# Changing a minibinder against a cyanobacterial DUF5615 protein

The target is a DUF5615 domain-containing protein from Cyanobacteriota, or possibly one domain of it: MTIAALYTDEDMSALVATLLRARGLDITTVPEQATLGKTDREQLEFAASTRRRILTHNRVDFERLHLQYMEEDKQHSGIIVVPQKNAYEVAQRIGILVSALTIEEIRNQLLYA

The starting design is a minibinder of 69 residues: MTRYRVTVLDANATDPEEGASVPGVADAESIDEYAAEVEAEYGVRFSVRPGFHVAVDPEGNTFVVEEDR

The predicted pose of the binder on its target:
């Protein structure tokens, strides 16, 4: 019933965003939000402030950032790390994961699609 | 002539590697020309995006037409 709201960094292809929207997911991207030039922490803060899960290929940086958030007792709406694969596989991995979990189950989690 | 393909993403796939297929590949003079052939064959209506055309059928399957590299 509840549709997960998503935010992608600039490394996620426009085709991935289009495929996720075709599944009925609410997704926005760095170019659409004019958030180019923000650090990974600033991107996570933006996603959290708009209650969106952040989608990223950048595993290492977001693993560190997640740990920093936990140490600081800060909250986010979820981080979903996805491998560098073709857009069709990436979209499928994300769609399957977010369909299997509730917004509450994703909150404050670092997940691997 | 340029080579184009249509990729179909199954809305109900549970295995990401098995949910996408390429039922069509053809040479055409433009992406619009090939997309029109796909529209006629599958009964879908494409929206134009930079670099690809995208459609969703009533069952939720996604069709993408793009250059076949």
């Amino acid at each position: 019933m509840t549709i997960a709201a998503l935010y992608t960094d600039e490394d996620m292809s426009a085709l991935v965003a289009t495929l996720l929207r075709a599944r009925g997911l609410d997704i926005t991207t760095v170019p659409e939000q004019a958030t180019l030039g923000k650090t990974d922490r600033e991107q996570l803060e933006f996603a959290a402030s708009t209650r969106r899960r952040i989608l990223t290929h950048n595993r290492v940086d977001f693993e560190r950032l997640h740990l920093q958030y936990m140490e600081e007792d800060k909250q986010h709406s979820g981080i979903i790390v996805v491998p560098q694969k073709n857009a069709y596989e990436v979209a499928q991995r994300i769609g399957i994961l977010v369909s299997a979990l509730t917004i509450e189950e994703i909150r404050n989690q670092l997940l691997y699609a | 002539m340029t080579r184009y393909r249509v990729t179909v993403l199954d809305a109900n796939a549970t295995d990401p590697e098995e949910g996408a297929s390429v039922p069509g590949v053809a040479d055409a003079e433009s992406i619009d020309e090939y997309a029109a052939e796909v529209e006629a064959e599958y009964g879908v209506r494409f929206s134009v995006r930079p670099g690809f055309h995208v459609a969703v059928d009533p069952e939720g399957n996604t069709f993408v037409v793009e250059e076949d590299r």

The site is a helical face of the target. Binder strands 4 and 5 lie against target Leu15, Thr18, Leu19 and Ala22. Strands 1 and 5 meet target Tyr88, and a binder loop reaches target Gln92, Arg93 and Ile96.

All structures and outcomes here are computed, and no experiment supports any statement about binding. Each variant is built on the working design, the best so far, and compared with it.

## L9D and E66Q

What happens when binder Leu9, which rests against target Gln92, becomes aspartate, and binder Glu66, which hydrogen-bonds to target Tyr88, becomes glutamine?

Predicted binding is reduced, and the starting design stays. The model cannot place this variant reliably. Either a charge in place of a nonpolar contact or a weaker hydrogen-bond acceptor could be responsible.

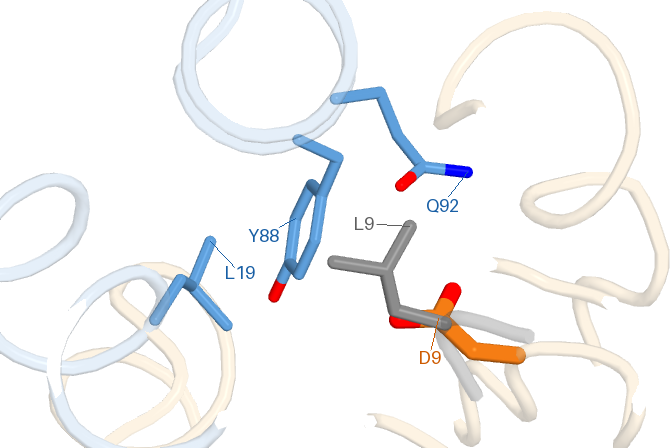
L9D near target Leu19, Tyr88 and Gln92, with the variant laid onto the earlier pose; in close-ups the old side chain is gray, the new one orange and target residues blue. Only one of the repeated predictions is pictured each time, with dashes for its possible hydrogen bonds; the text follows the consensus of the predictions, so the two can differ.

## R49E

Binder Arg49, in strand 3, has no lasting contact with the target. How does reversing its charge affect the design?

Predicted binding is improved, and R49E enters the working design. Glu49 only grazes target Thr18, which explains little. Negative charge may suit the surroundings better, though no salt bridge appears.

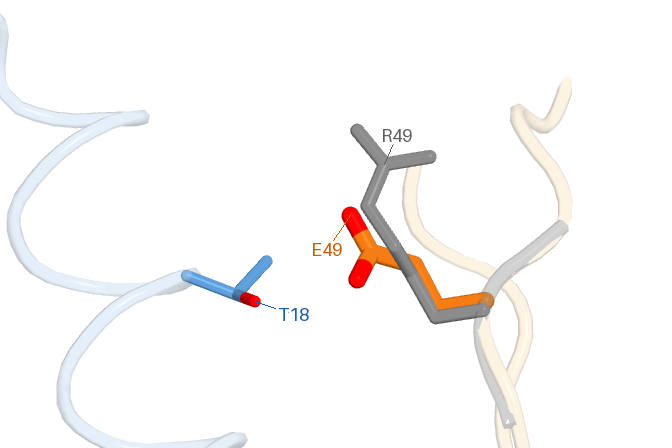
R49E beside target Thr18.

## E66K

What follows when binder Glu66, the hydrogen-bond partner of target Tyr88, becomes a positively charged lysine?

The variant is far less likely to bind, by the model, and is dropped. No dependable bound arrangement emerges. A carboxylate can accept a hydrogen bond from a tyrosine hydroxyl, whereas a charged lysine cannot, so an anchor has probably been lost.

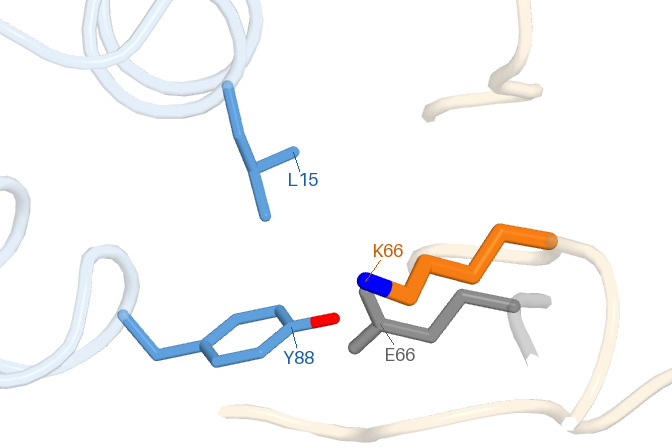
E66K with target Leu15 and Tyr88.

## A11P and T62I

Binder Ala11 sits in a loop with no steady partner, while Thr62, in strand 5, brushes target Leu19 and Ala22. What do proline and isoleucine do in their places?

Predicted binding is greatly improved, and both changes join the working design. Pro11 lies against target Arg23 and hydrogen-bonds to it through the backbone, Ile62 settles onto target Ala22, and binder Asp10 gains a backbone hydrogen bond to target Gln92. Proline may stiffen the loop in a useful shape, and isoleucine offers more nonpolar surface than threonine. Their separate shares are unknown.

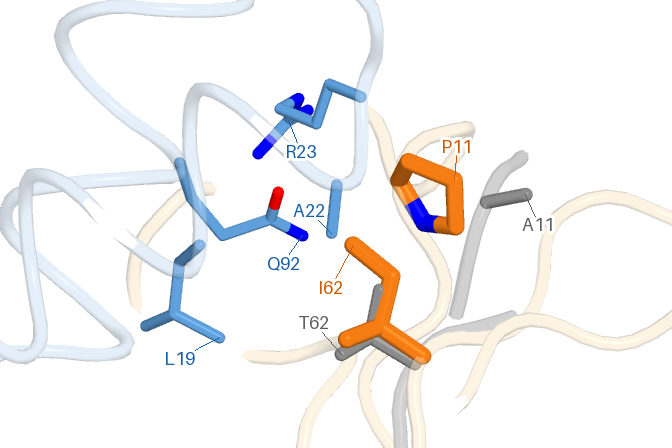
T62I and A11P among target Leu19, Ala22, Arg23 and Gln92.

## S47R

Binder Ser47, in strand 3, makes no consistent contact with the target. What does a long, charged arginine do here?

Predicted binding is essentially unchanged, so Ser47 stays. Arg47 finds no regular partner either, suggesting that this position lies outside the interface.

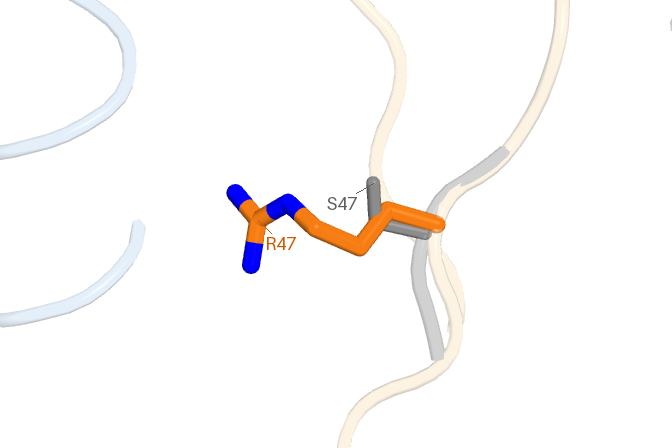
S47R, with no target residue close enough to be drawn.

## E66R

How does the design respond when arginine replaces binder Glu66, which hydrogen-bonds to target Tyr88?

By the model, it is less likely to bind, and the glutamate is kept. Arg66 only skims target Leu15 and Tyr88, without the hydrogen bond. Like lysine, arginine is a donor, and this position seems to need an acceptor.

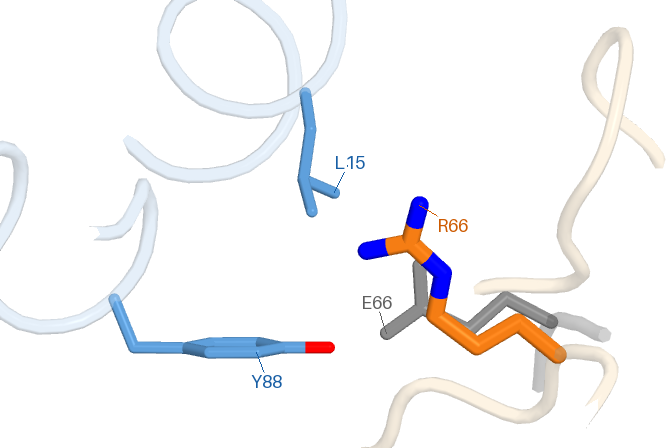
E66R with target Leu15 and Tyr88.

## V64M

Binder Val64, in strand 5, nestles against target Leu15 and Tyr88. What comes of a longer nonpolar side chain, methionine?

Predicted binding is sharply reduced, and the change is set aside. The binder's placement becomes uncertain. Valine is compact and branched close to the backbone, which suits a strand, and the flexible methionine may not fit the same space.

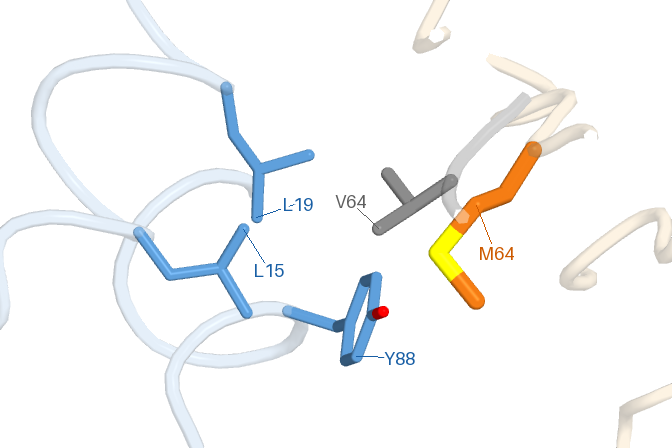
V64M near target Leu15, Leu19 and Tyr88.

## D10L and V64D

The backbone of binder Asp10 hydrogen-bonds to target Gln92, and binder Val64 contacts target Leu15 and Tyr88. What if the first becomes leucine and the second aspartate?

The model finds this variant much less likely to bind, and neither change is kept. It yields no trustworthy complex. Burying a charge beside leucine and an aromatic ring is plausibly costly, and would agree with a need for valine's shape and character, but D10L may also contribute.

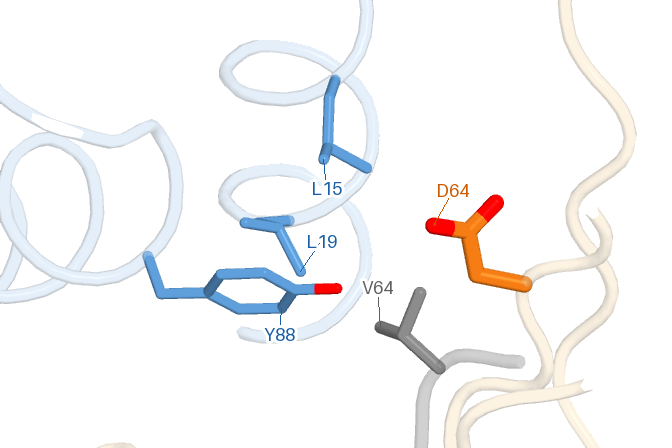
V64D near target Leu15, Leu19 and Tyr88.

## G19Q

Binder Gly19, in a loop, makes glancing contact with target Gln92. What is the effect of giving it a glutamine side chain?

A large reduction in predicted binding follows, so Gly19 remains. The model no longer settles on a position for the binder. Glycine takes little room and allows unusual backbone angles, and the loop may depend on either property.

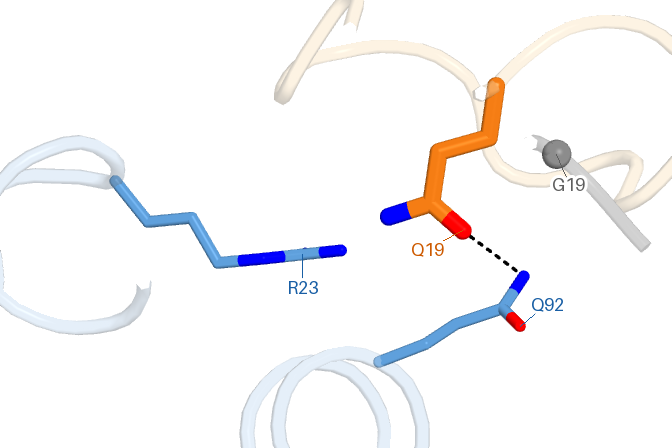
G19Q with target Arg23 and Gln92.

## P50Q

Binder Pro50 lies in a loop without any regular target contact. How does glutamine fare there?

This variant is more likely to bind, by the model, and becomes the working design. Gln50 hydrogen-bonds to target Glu32, whose carboxylate is a natural partner for an amide donor.

Other contacts shift too. Binder Ala13 gains a backbone hydrogen bond to target Gln92, Phe52 reaches target Ala14, and Ile62 meets target Arg23. Binder Val54 loses its contact with target Thr18, as does Val64 with target Leu15. The benefit may therefore come from a reseating of the binder as well as from the new bond to Glu32.

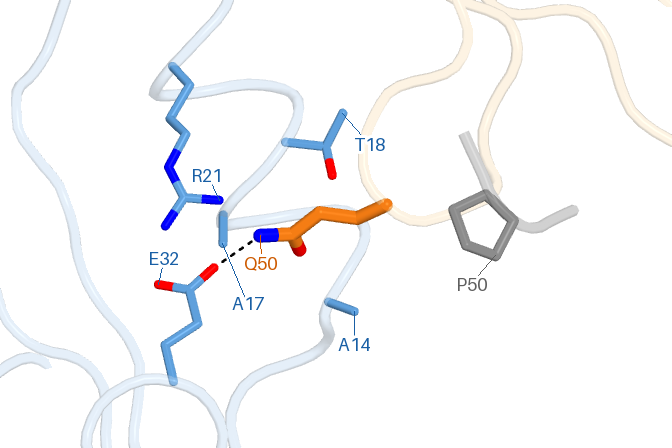
P50Q among target Ala14, Ala17, Thr18, Arg21 and Glu32, with the old binder laid onto the new pose.

## T7W

Binder Thr7, in strand 1, sits against target Tyr88. What does the bulk of tryptophan do to this contact?

Predicted binding stays about level, and Thr7 is retained. Trp7 also lies against Tyr88. Binder Leu9 gains contacts with target Leu19 and Tyr88, and Gly19 forms a backbone hydrogen bond to target Gln92. Meanwhile, binder Pro11 stops packing against target Arg23, Ala13 loses its bond to target Gln92, and Ala20 leaves target Tyr88. These gains and losses appear to cancel.

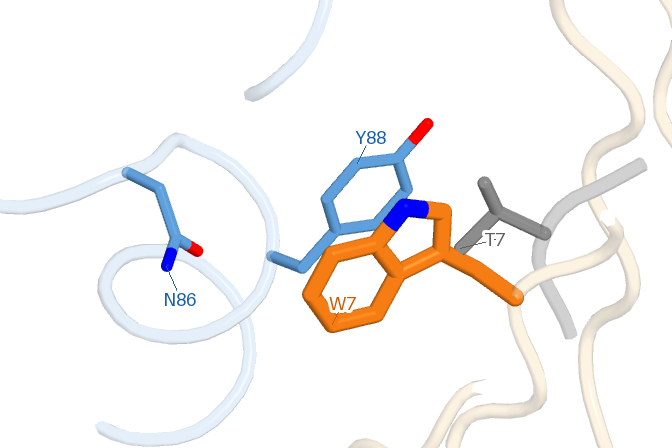
T7W with target Asn86 and Tyr88.

## E66L

What happens if binder Glu66, hydrogen-bonded to target Tyr88, gives way to a nonpolar leucine?

Predicted binding is heavily reduced, and the working design stands. Leu66 has only faint contact with target Leu15 and Tyr88. Since an uncharged replacement also fares poorly, the lysine and arginine results probably reflect loss of the acceptor rather than positive charge alone.

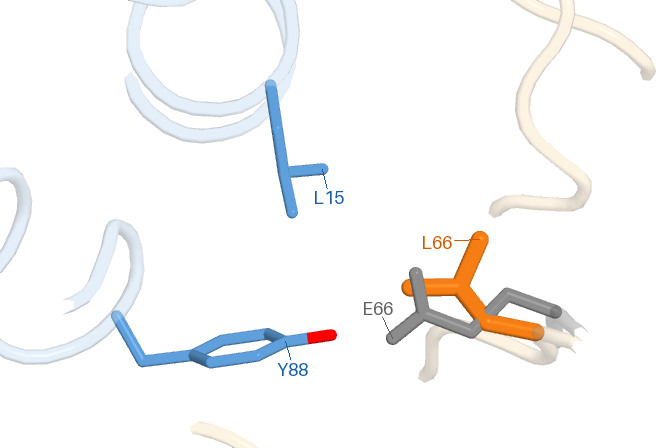
E66L with target Leu15 and Tyr88.

## P11D and E66W

Binder Pro11 holds target Arg23 by packing and a backbone hydrogen bond, and binder Glu66 bonds to target Tyr88. What results from aspartate at 11 together with tryptophan at 66?

The pair makes binding far less likely in the model and is discarded. No reliable binding geometry is found. Aspartate could in principle pair with arginine, but it lacks proline's rigid ring, while tryptophan removes the acceptor at 66. The other replacements of Glu66 suggest that E66W could suffice, leaving the effect of P11D unknown.

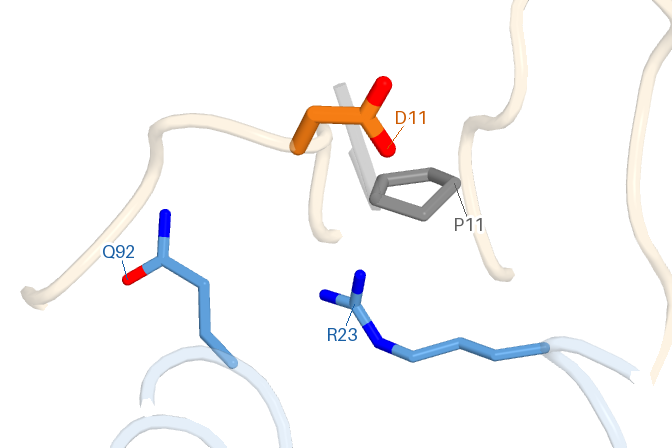
P11D with target Arg23 and Gln92.

## Q50N

Binder Gln50 hydrogen-bonds to target Glu32. What does asparagine, the same amide on a shorter stem, do instead?

There is little difference in predicted binding, and Gln50 stays. Asn50 lightly touches target Ala14 and Thr18 and makes no bond to Glu32. That bond thus seems dispensable, and the earlier gain may owe more to removing proline's constraint on the backbone.

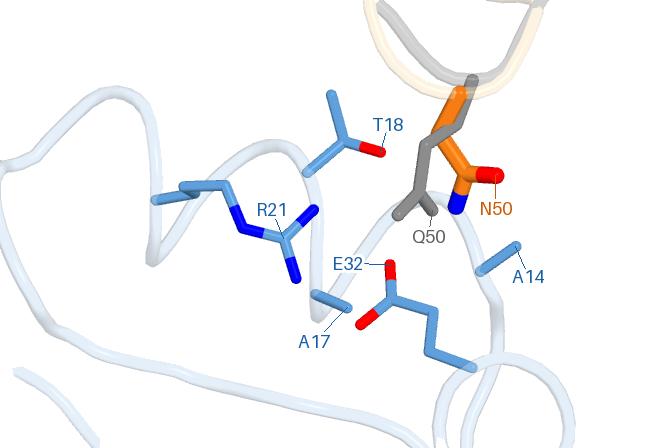
Q50N among target Ala14, Ala17, Thr18, Arg21 and Glu32.

## N12E

Binder Asn12, in a loop, just reaches target Gln92. What difference does a negatively charged glutamate make?

The variant is about as likely to bind as before, by the model, and is not adopted. Glu12 has the same marginal contact with Gln92, so this side chain probably contributes little.

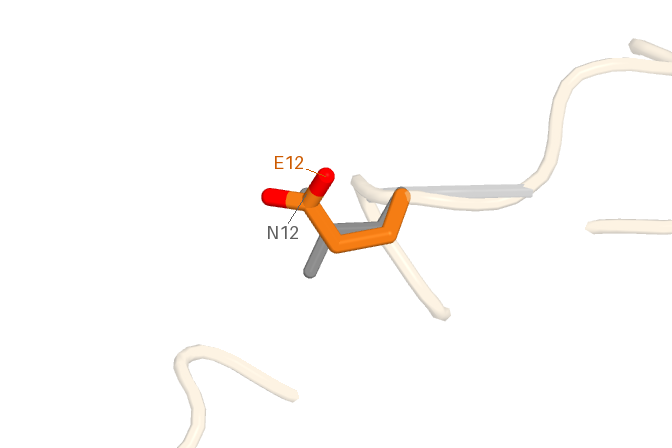
N12E, with no target residue near enough to be drawn.

## A13L and P16H

Binder Ala13 bonds to target Gln92 through its backbone, and binder Pro16 lies against target Gln92, Arg93 and Ile96. What happens with leucine at 13 and histidine at 16?

Predicted binding is reduced, and both changes are left behind. Leu13 preserves the backbone bond, but His16 retains only the contact with Ile96. Losing proline's close fit is a likely cause, although neither change is tested alone.

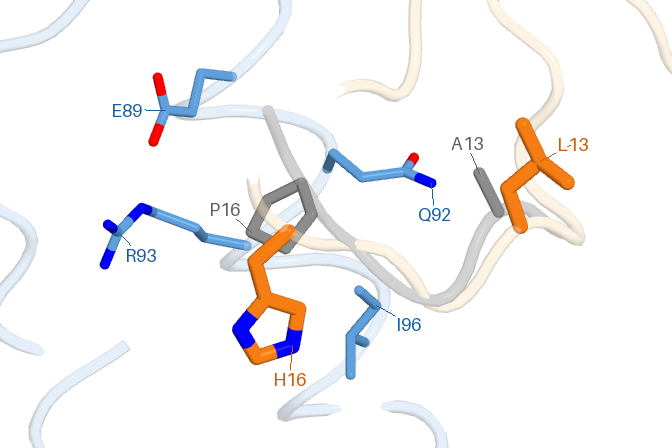
P16H and A13L with target Glu89, Gln92, Arg93 and Ile96.

## The final design and what the target wants

The best design carries A11P, R49E, P50Q and T62I. Its predicted binding is greatly improved over the start, and the model is confident of its interface.

Its sequence is: MTRYRVTVLDPNATDPEEGASVPGVADAESIDEYAAEVEAEYGVRFSVEQGFHVAVDPEGNIFVVEEDR

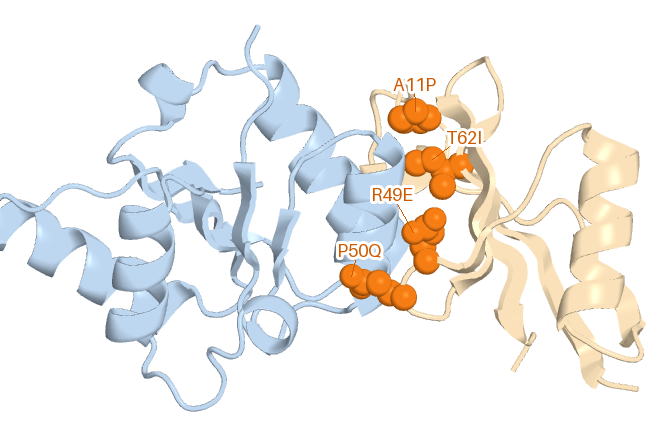
The final complex, with the target pale blue, the binder pale orange and side chains that differ from the start as orange spheres.

Around target Tyr88, the predictions favor glutamate at binder position 66 as a hydrogen-bond acceptor and a compact valine at 64. Binder Thr7 and Ala20 add packing, and position 7 tolerates tryptophan without a net gain.

Along the target helix from Ala14 to Arg23, they favor nonpolar cover from binder Phe52, Val56 and Ile62, with Pro11 against Arg23. Ile62 and Pro11 are supported as a pair, while Phe52 and Val56 are untested. Nearby, glutamate is preferred to arginine at binder position 49, and either amide serves at 50.

Toward target Gln92, Arg93 and Ile96, the predictions favor a binder loop that keeps Pro16 and Gly19 and offers backbone hydrogen bonds from positions 10 and 13 to Gln92. Binder Glu17 remains close to the like-charged target Glu89, a possible repulsion that no variant examines. Binder positions 12 and 47 seem tolerant.

The changes to avoid, by these predictions, are positive or nonpolar replacements of binder Glu66, a longer or probably a charged side chain at 64, and added bulk at Gly19.